The binder covers a surface of the Nocardioides ribosomal protein S18 acetylase RimI that spans helices, strands and the loops between them, mixing aromatic and aliphatic side chains with charged ones. All structures and binding effects described here are computed, and none has been tested experimentally.

Target: MAVEVRRVRAEDWQRVRAMRLEALQDEVASIAFVESHARALVEPDSFWQERTTGASAGDRIAQFVAIDGDDWVASAVGVREQAGAVDWSGRPVKQDQVHVVGVWVRPDRRGAGLLGRLVDEIAVWAAGQGIERLRLLVHEDNARARAAYGKLGFVATGVVVVLEAGNELEMRRP

Starting design, a 63-residue minibinder: RNVEGMNAEELIRFIRRVYRESDAKTYYDFLSESVEPYLKELSPSSRDSVRFTIKIISFMNPN

Co-folded model of the target and the binder:
Amino acid sequence: MAVEVRRVRAEDWQRVRAMRLEALQDEVASIAFVESHARALVEPDSFWQERTTGASAGDRIAQFVAIDGDDWVASAVGVREQAGAVDWSGRPVKQDQVHVVGVWVRPDRRGAGLLGRLVDEIAVWAAGQGIERLRLLVHEDNARARAAYGKLGFVATGVVVVLEAGNELEMRRP
Amino acid sequence: RNVEGMNAEELIRFIRRVYRESDAKTYYDFLSESVEPYLKELSPSSRDSVRFTIKIISFMNPN
């Protein structure tokens, strides 16, 4: 069966929870990252329902998923950032853009074009709002992710953001 | 420095650090115990912006 890439629906919240918990276990990270998995594990159903509903419709947050049969194998989230606001890292936003966050591709599915399909869906969603700029942050030591984003047309901006787990590099498309 | 004197950038950085260091059991407990008391000193639009930014934490992974 072909892999489906689509925006989440509000009724998907249980699958969104299951996929998110898998993603948080798969990525070895700082102590803070491990604590985020522990907190996610005990969140009530309403947390997942509200978060999934918020990402299922509208123009502020959109979560896209890749589904292979019954397996939810990849995800990425677009977050609209308006000029004049402050982004989640505390930096001023100078023009409207969509920030790509929450990128996860199940390890055995990497290199098969799923990330590109997810990013393309986010770009379509952004374009529907008149926004062409996509941006993301990627850990400076994550050479594989940086190379993957480069192939998708992201270019380092020279901005470095100091975050809890170390330095993150800003990349932008276009 | 206390939160009363912080601009939105400083407040978001402060709240991100508090989130990382928090022993609150759930996201909702974290919001009610550690975040909402500080937001009351901000304008309504600043509060909304900070709340939205903090919600994004729940979507984050390392890239």
């Amino acid at each position: 069966m072909a892999v489906e890439v689509r925006r989440v629906r509000a009724e998907d919240w249980q699958r969104v929870r299951a996929m998110r918990l898998e993603a948080l276990q798969d990525e070895v990270a700082s102590i803070a990252f491990v604590e985020s998995h522990a907190r996610a594990l005990v969140e009530p159903d309403s947390f997942w329902q509200e978060r999934t509903t918020g990402a299922s419709a509208g123009d502020r947050i959109a979560q896209f998923v890749a589904i292979d049969g019954d397996d939810w194998v990849a995800s990425a989230v677009g977050v609209r950032e308006q000029a004049g606001a402050v982004d989640w890292s505390g930096r001023p936003v100078k023009q409207d853009q969509v920030h790509v966050v929450g990128v996860w591709v199940r390890p055995d599915r990497r290199g098969a074009g799923l990330l590109g399909r997810l990013v393309d869906e986010i770009a379509v969603w952004a374009a529907g709002q008149g926004i062409e700029r996509l941006r993301l942050l990627v850990h400076e030591d994550n050479a594989r992710a940086r190379a993957a984003y480069g192939k998708l047309g992201f270019v380092a901006t020279g901005v470095v953001v100091v975050l809890e787990a170390g330095n993150e590099l800003e990349m932008r498309r276009p | 420095r206390n939160v009363e004197g912080m601009n939105a950038e400083e407040l978001i950085r402060f709240i991100r650090r508090v989130y990382r260091e928090s022993d609150a059991k759930t996201y909702y407990d974290f919001l009610s115990e550690s975040v909402e008391p500080y937001l009351k000193e901000l304008s309504p639009s600043s509060r909304d912006s900070v709340r939205f930014t903090i919600k994004i934490i729940s979507f984050m992974n390392p890239n």

For the Ile56Asp and Asn61Phe mutant, predicted affinity declines. Ile56, in the binder's third helix, lies against target Ile61, Val79 and Trp88, while Asn61, in its tail, hydrogen bonds to target Arg20. The mutant has no reliable placement, perhaps because aspartate puts charge on a nonpolar patch or because phenylalanine cannot make that bond.

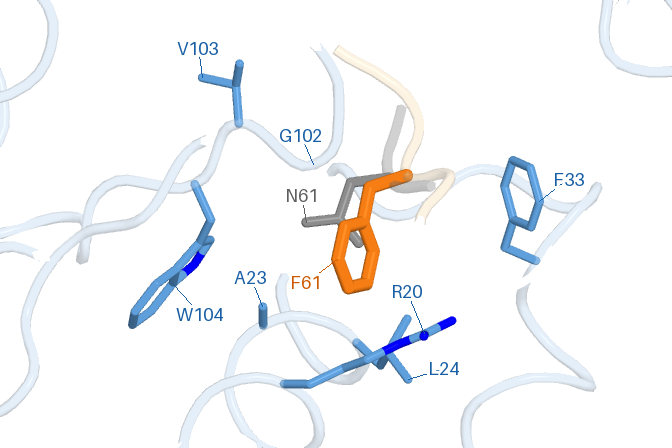
Asn61Phe near target Arg20, Phe33 and Gly102, with the old side chain gray, the new one orange and target residues blue. Each close-up shows one of several predicted models, with close polar atoms joined by dashes; the text goes by what most predictions agree on, which may be fewer bonds.

If the binder takes on Thr53Asp and Ile56Lys, its engagement with the target will likely be impaired. Both original side chains touch target Trp88. No convincing complex forms, plausibly because both replacements are charged and costly to bury.

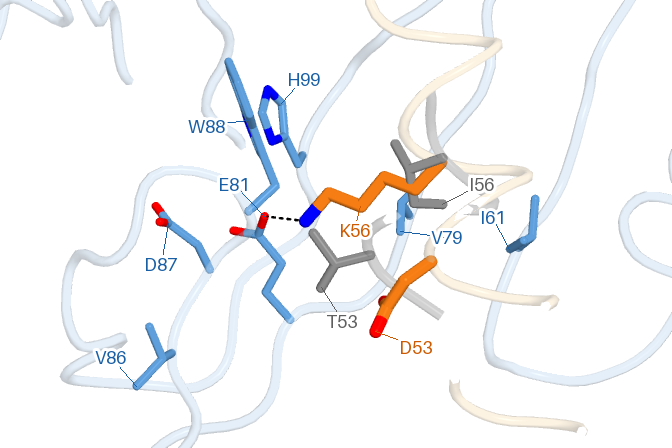
Thr53Asp and Ile56Lys beside target Ile61, Val79 and Trp88.

Consider Arg13Ile and Tyr28Phe. Relative to the best design so far, predicted affinity is essentially unchanged. Position 13, in the first helix, only grazes the target either way. In the second helix, Phe28 gives up tyrosine's hydrogen bond to target Glu50 and its packing on Pro44 and Phe47, so these contacts seem dispensable.

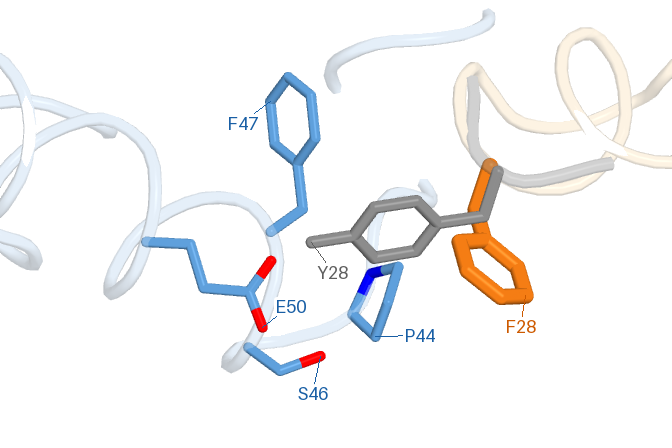
Tyr28Phe near target Pro44, Phe47 and Glu50.

Expected consequence of Arg16Ser and Arg20Gln: weakened binding, with an uncertain pose. From the first helix, Arg16 hydrogen bonds to the backbone of target Trp88 and Ser89 and pairs with Glu164, which the binder's Arg20 also touches. Serine probably cannot reach these partners, and both mutations remove positive charge near the glutamate.

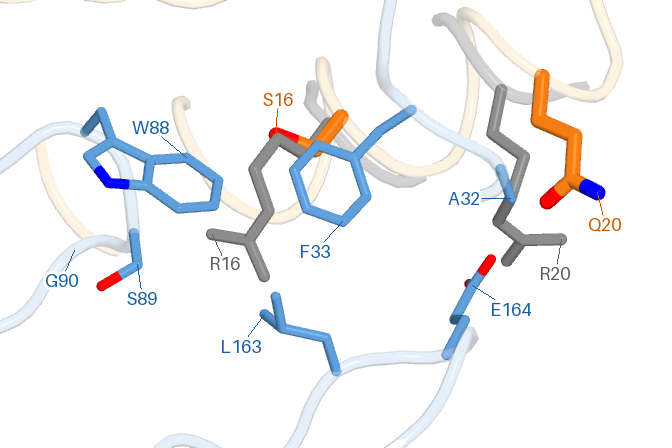
Arg16Ser and Arg20Gln beside target Trp88, Ser89 and Glu164.

Following Phe52Arg and Met60Gly, the binder is predicted to bind more weakly and cannot be placed with confidence. Phe52, in the third helix, rests on target Arg60, Ile61 and Val79, and Met60, in the tail, on Trp88. Arginine may be repelled by target Arg60, while glycine has no side chain to pack.

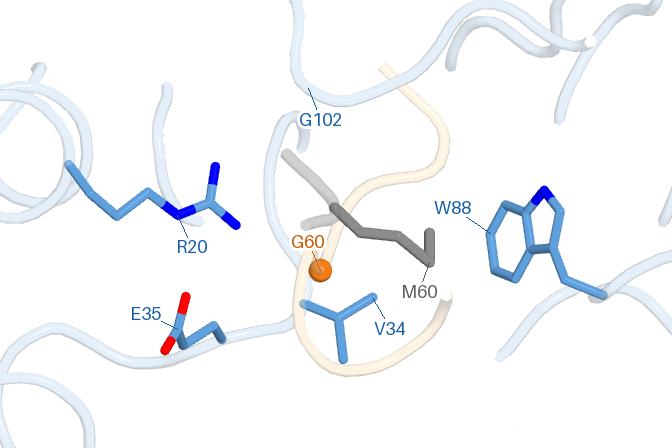
Met60Gly near target Arg20 and Trp88.

With Arg17Ile and Phe59Tyr in place, the binder roughly matches the best design so far in predicted binding. Position 17 just brushes target Glu164 before and after. Tyr59, ending the third helix, keeps the ring's packing on target Arg51, Ala55, Ile61 and Val77. It adds a hydrogen bond to the Arg51 backbone without evident benefit.

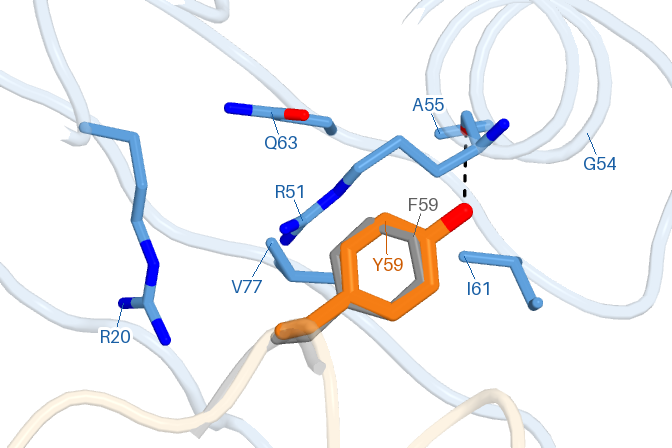
Phe59Tyr among target Arg51, Ala55, Ile61 and Val77.

For the Ile56Val and Ser58Gly mutant, computed affinity holds about steady. The shorter valine retains only target Val79, while the binder's Ile12 picks up Trp88. Gly58 loses serine's side-chain contacts with target Phe47 and Arg51 but keeps the backbone hydrogen bonds to Arg20 and Arg51, which may be what matters there.

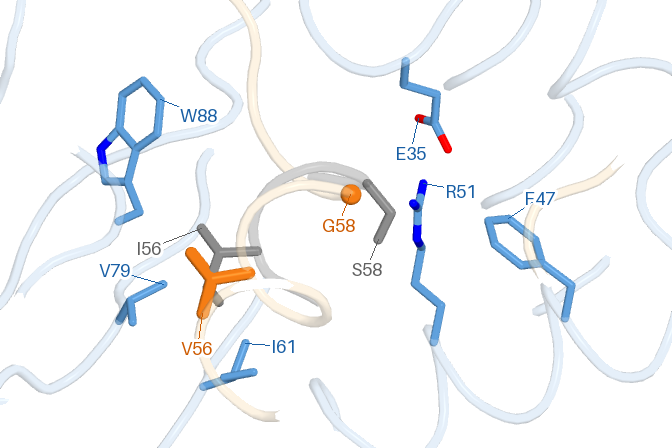
Ile56Val and Ser58Gly near target Phe47, Arg51 and Val79.

If the binder takes on Ile56Gln and Phe59Ala, its engagement is expected to suffer. The model settles on no clear pose. Glutamine brings a long polar group to the nonpolar patch, and alanine likely leaves the ring's pocket by target Ile61 and Val77 empty.

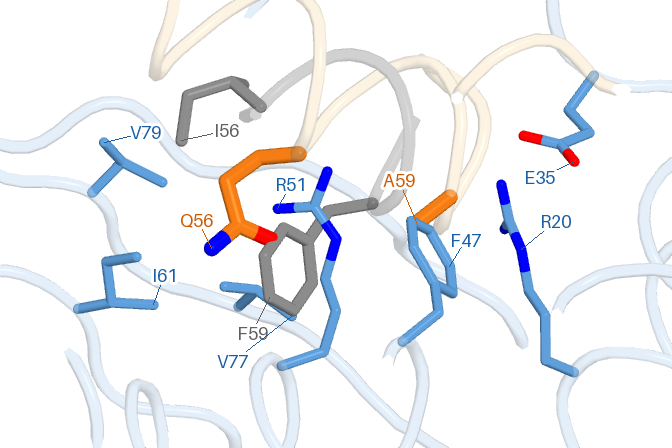
Ile56Gln and Phe59Ala near target Ile61, Val77 and Val79.

Consider Ser49Gly and Phe59Ile. Predicted affinity is lowered, and the placement becomes unreliable. Ser49 hardly reaches target Val86, but glycine could loosen the third helix. Branched isoleucine, though hydrophobic, may also fit poorly where a flat ring lay against target Arg51.

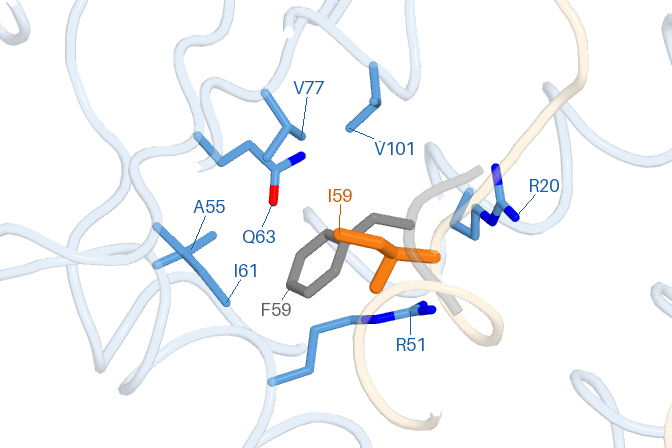
Phe59Ile among target Arg51, Ala55 and Val77.

Modelled consequence of Arg20Tyr and Pro44Glu: strengthened binding. Tyr20 trades arginine's packing on target Ala32 and Glu164 for glancing contact with Glu35 and Ser36. Position 44 stays off the interface, though glutamate might alter how the third helix begins. Elsewhere, binder Ile12 gains target Trp88 and binder Pro62 gains Leu24 and Ser36, while binder Ser22 loses its hydrogen bond to Arg39. The benefit may be indirect and cannot be assigned to either mutation. Both are carried forward.

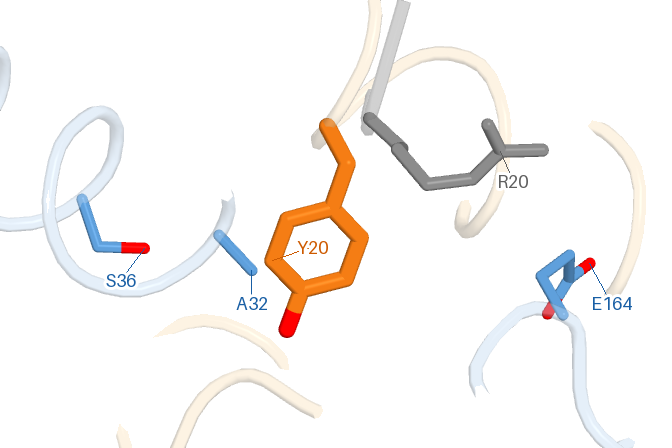
Arg20Tyr near target Ala32, Ser36 and Glu164.

Following Glu9Met and Ile56Thr, the binder is predicted to bind about as strongly as before. Met9, in the first helix, keeps target Val86 and Gly90 and adds Pro92. Thr56 keeps target Val79 but loses Ile61, and binder Thr53 gains a hydrogen bond to the Val86 backbone. These shifts may offset each other, and neither mutation is kept.

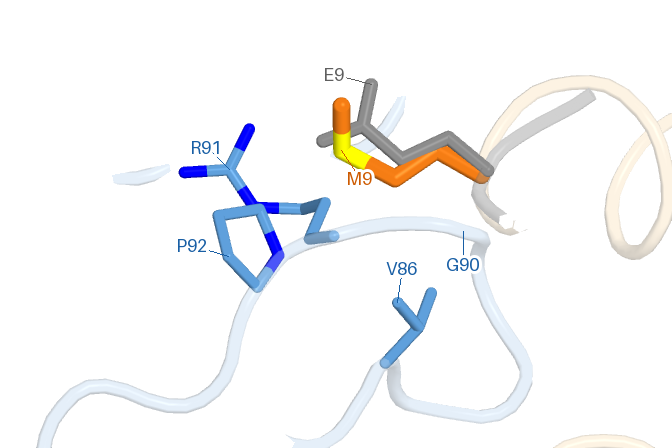
Glu9Met beside target Val86, Gly90 and Pro92.

With Arg16Met and Met60Gln in place, the binder is predicted to fall far below the best design so far, and no dependable pose emerges. Methionine cannot reproduce Arg16's hydrogen bonds or salt bridge. Glutamine puts an amide where Met60 packs on target Trp88 and Val101. Either mismatch could be responsible.

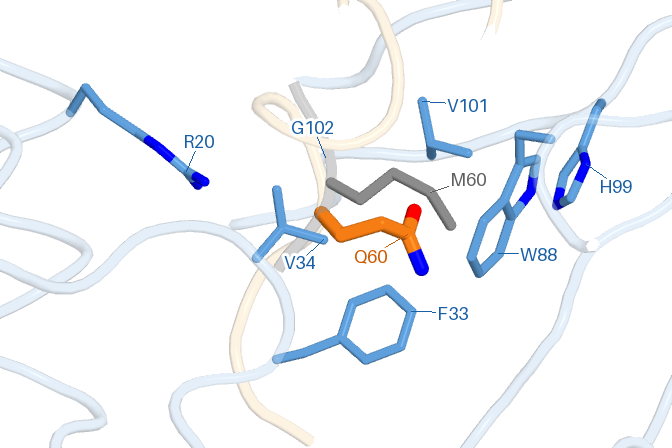
Met60Gln near target Trp88 and Val101.

For the Arg13Lys and Ser58Asn mutant, predicted affinity drops. Lys13 skims target Ser89 and Gly90 as arginine did. Asn58 touches target Phe47 and keeps the backbone bond to Arg20 but loses the one to Arg51. Binder Pro62 leaves target Leu24 and Ser36, although binder Ser22 and Phe59 gain backbone hydrogen bonds. Since glycine was tolerated at 58, asparagine's bulk may be displacing the tail.

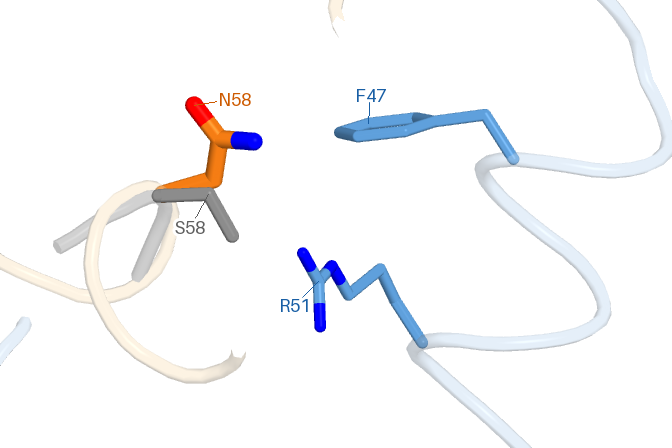
Ser58Asn beside target Phe47 and Arg51.

If the binder takes on Ile12Tyr and Phe52Leu, its engagement will likely be severely impaired. Ile12 nestles against target Val86, Trp88 and Gly90, where tyrosine may be too large. Leucine may cover target Ile61 and Val79 less well than Phe52 does. The pose is too uncertain to tell.

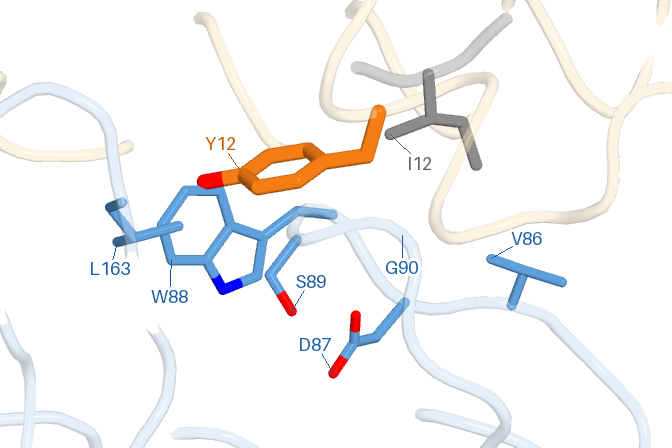
Ile12Tyr near target Val86, Trp88 and Gly90, with the mutant laid onto the earlier design's pose.

Consider Arg16Gln and Phe52Pro. Predicted affinity is sharply lowered, with no trustworthy placement. Glutamine can donate hydrogen bonds but lacks arginine's reach and its charge for target Glu164. Proline removes the ring from target Ile61 and Val79 and probably distorts the third helix.

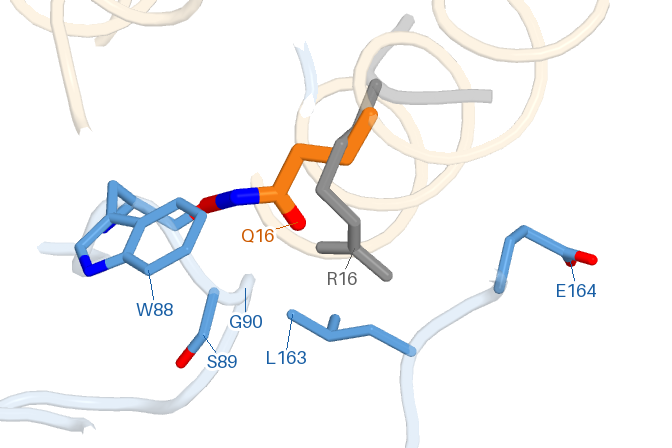
Arg16Gln near target Trp88, Ser89 and Glu164.

Predicted consequence of Ile56Thr and Asn63Gln: greatly strengthened binding. Thr56, branched like isoleucine but smaller, holds target Ile61 and releases Val79. Terminal Gln63 only brushes target Glu168, much as asparagine did. Binder Ser22 regains target Arg39 and binder Tyr28 hydrogen bonds to Glu43, while binder Thr26 and Tyr27 lose contacts. These changes do not readily explain so large a gain, and Ile56Thr brought none alongside Glu9Met. Both mutations are carried forward.

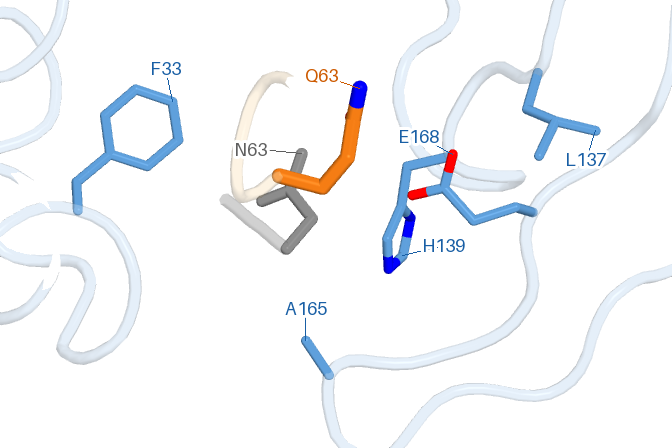
Asn63Gln near target Ala165 and Glu168.

Following Thr53Trp and Gln63Tyr, the binder is expected to bind far more weakly. Trp53 spreads beyond target Trp88 onto Val79, Glu81, Val86 and Asp87, and Tyr63 packs on Val103. Despite these and other new contacts, binder Glu9 loses target Val86, Ile12 loses Trp88, and Arg13 shifts its hydrogen bond from Gly90 to Ser89. The added bulk may unseat the first helix.

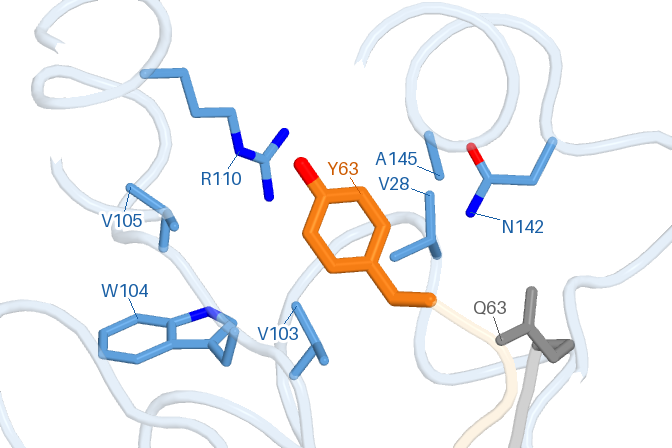
Gln63Tyr near target Val103 and Trp104, with the old binder laid onto the new pose.

The best design overall carries Arg20Tyr, Pro44Glu, Ile56Thr and Asn63Gln. It has a confidently modelled interface and is predicted to bind far better than the start.

Final design: RNVEGMNAEELIRFIRRVYYESDAKTYYDFLSESVEPYLKELSESSRDSVRFTIKTISFMNPQ

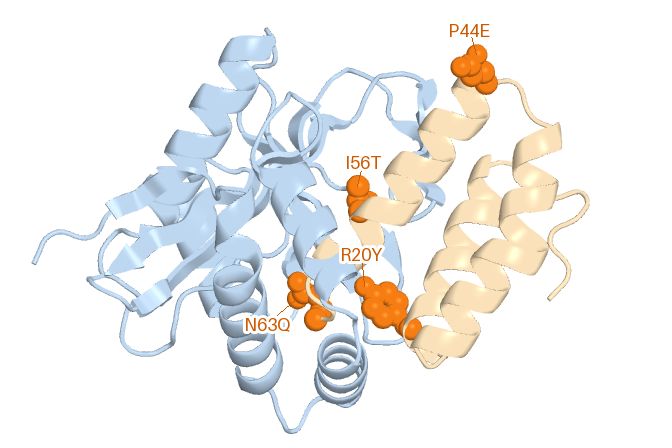
The final complex, with the target pale blue, the binder pale orange and side chains that differ from the start as orange spheres.

The predictions favor a binder that grips the target's Trp88 loop and covers the nonpolar strand surface beside it, though paired mutations leave each position's role an inference. At the loop, they favor Arg16 for hydrogen bonds to the backbone, with Ile12, Tyr20, a compact Thr53 and Met60 packed around the tryptophan. Over target Ile61, they favor phenylalanine at binder position 52, phenylalanine or tyrosine at 59, and an uncharged, branched threonine, valine or isoleucine at 56. A small residue at 58 preserves backbone bonds to target Arg20 and Arg51, and binder Pro62 rests on the helical surface around target Leu24 and Phe33.

Binder positions 9, 13, 17 and 28 appear more forgiving. The predictions disfavor charge or a long polar side chain at 56, losing Arg16, Met60 or either ring at 52 and 59, and added bulk at 12, 53 or 58, even where it makes new contacts.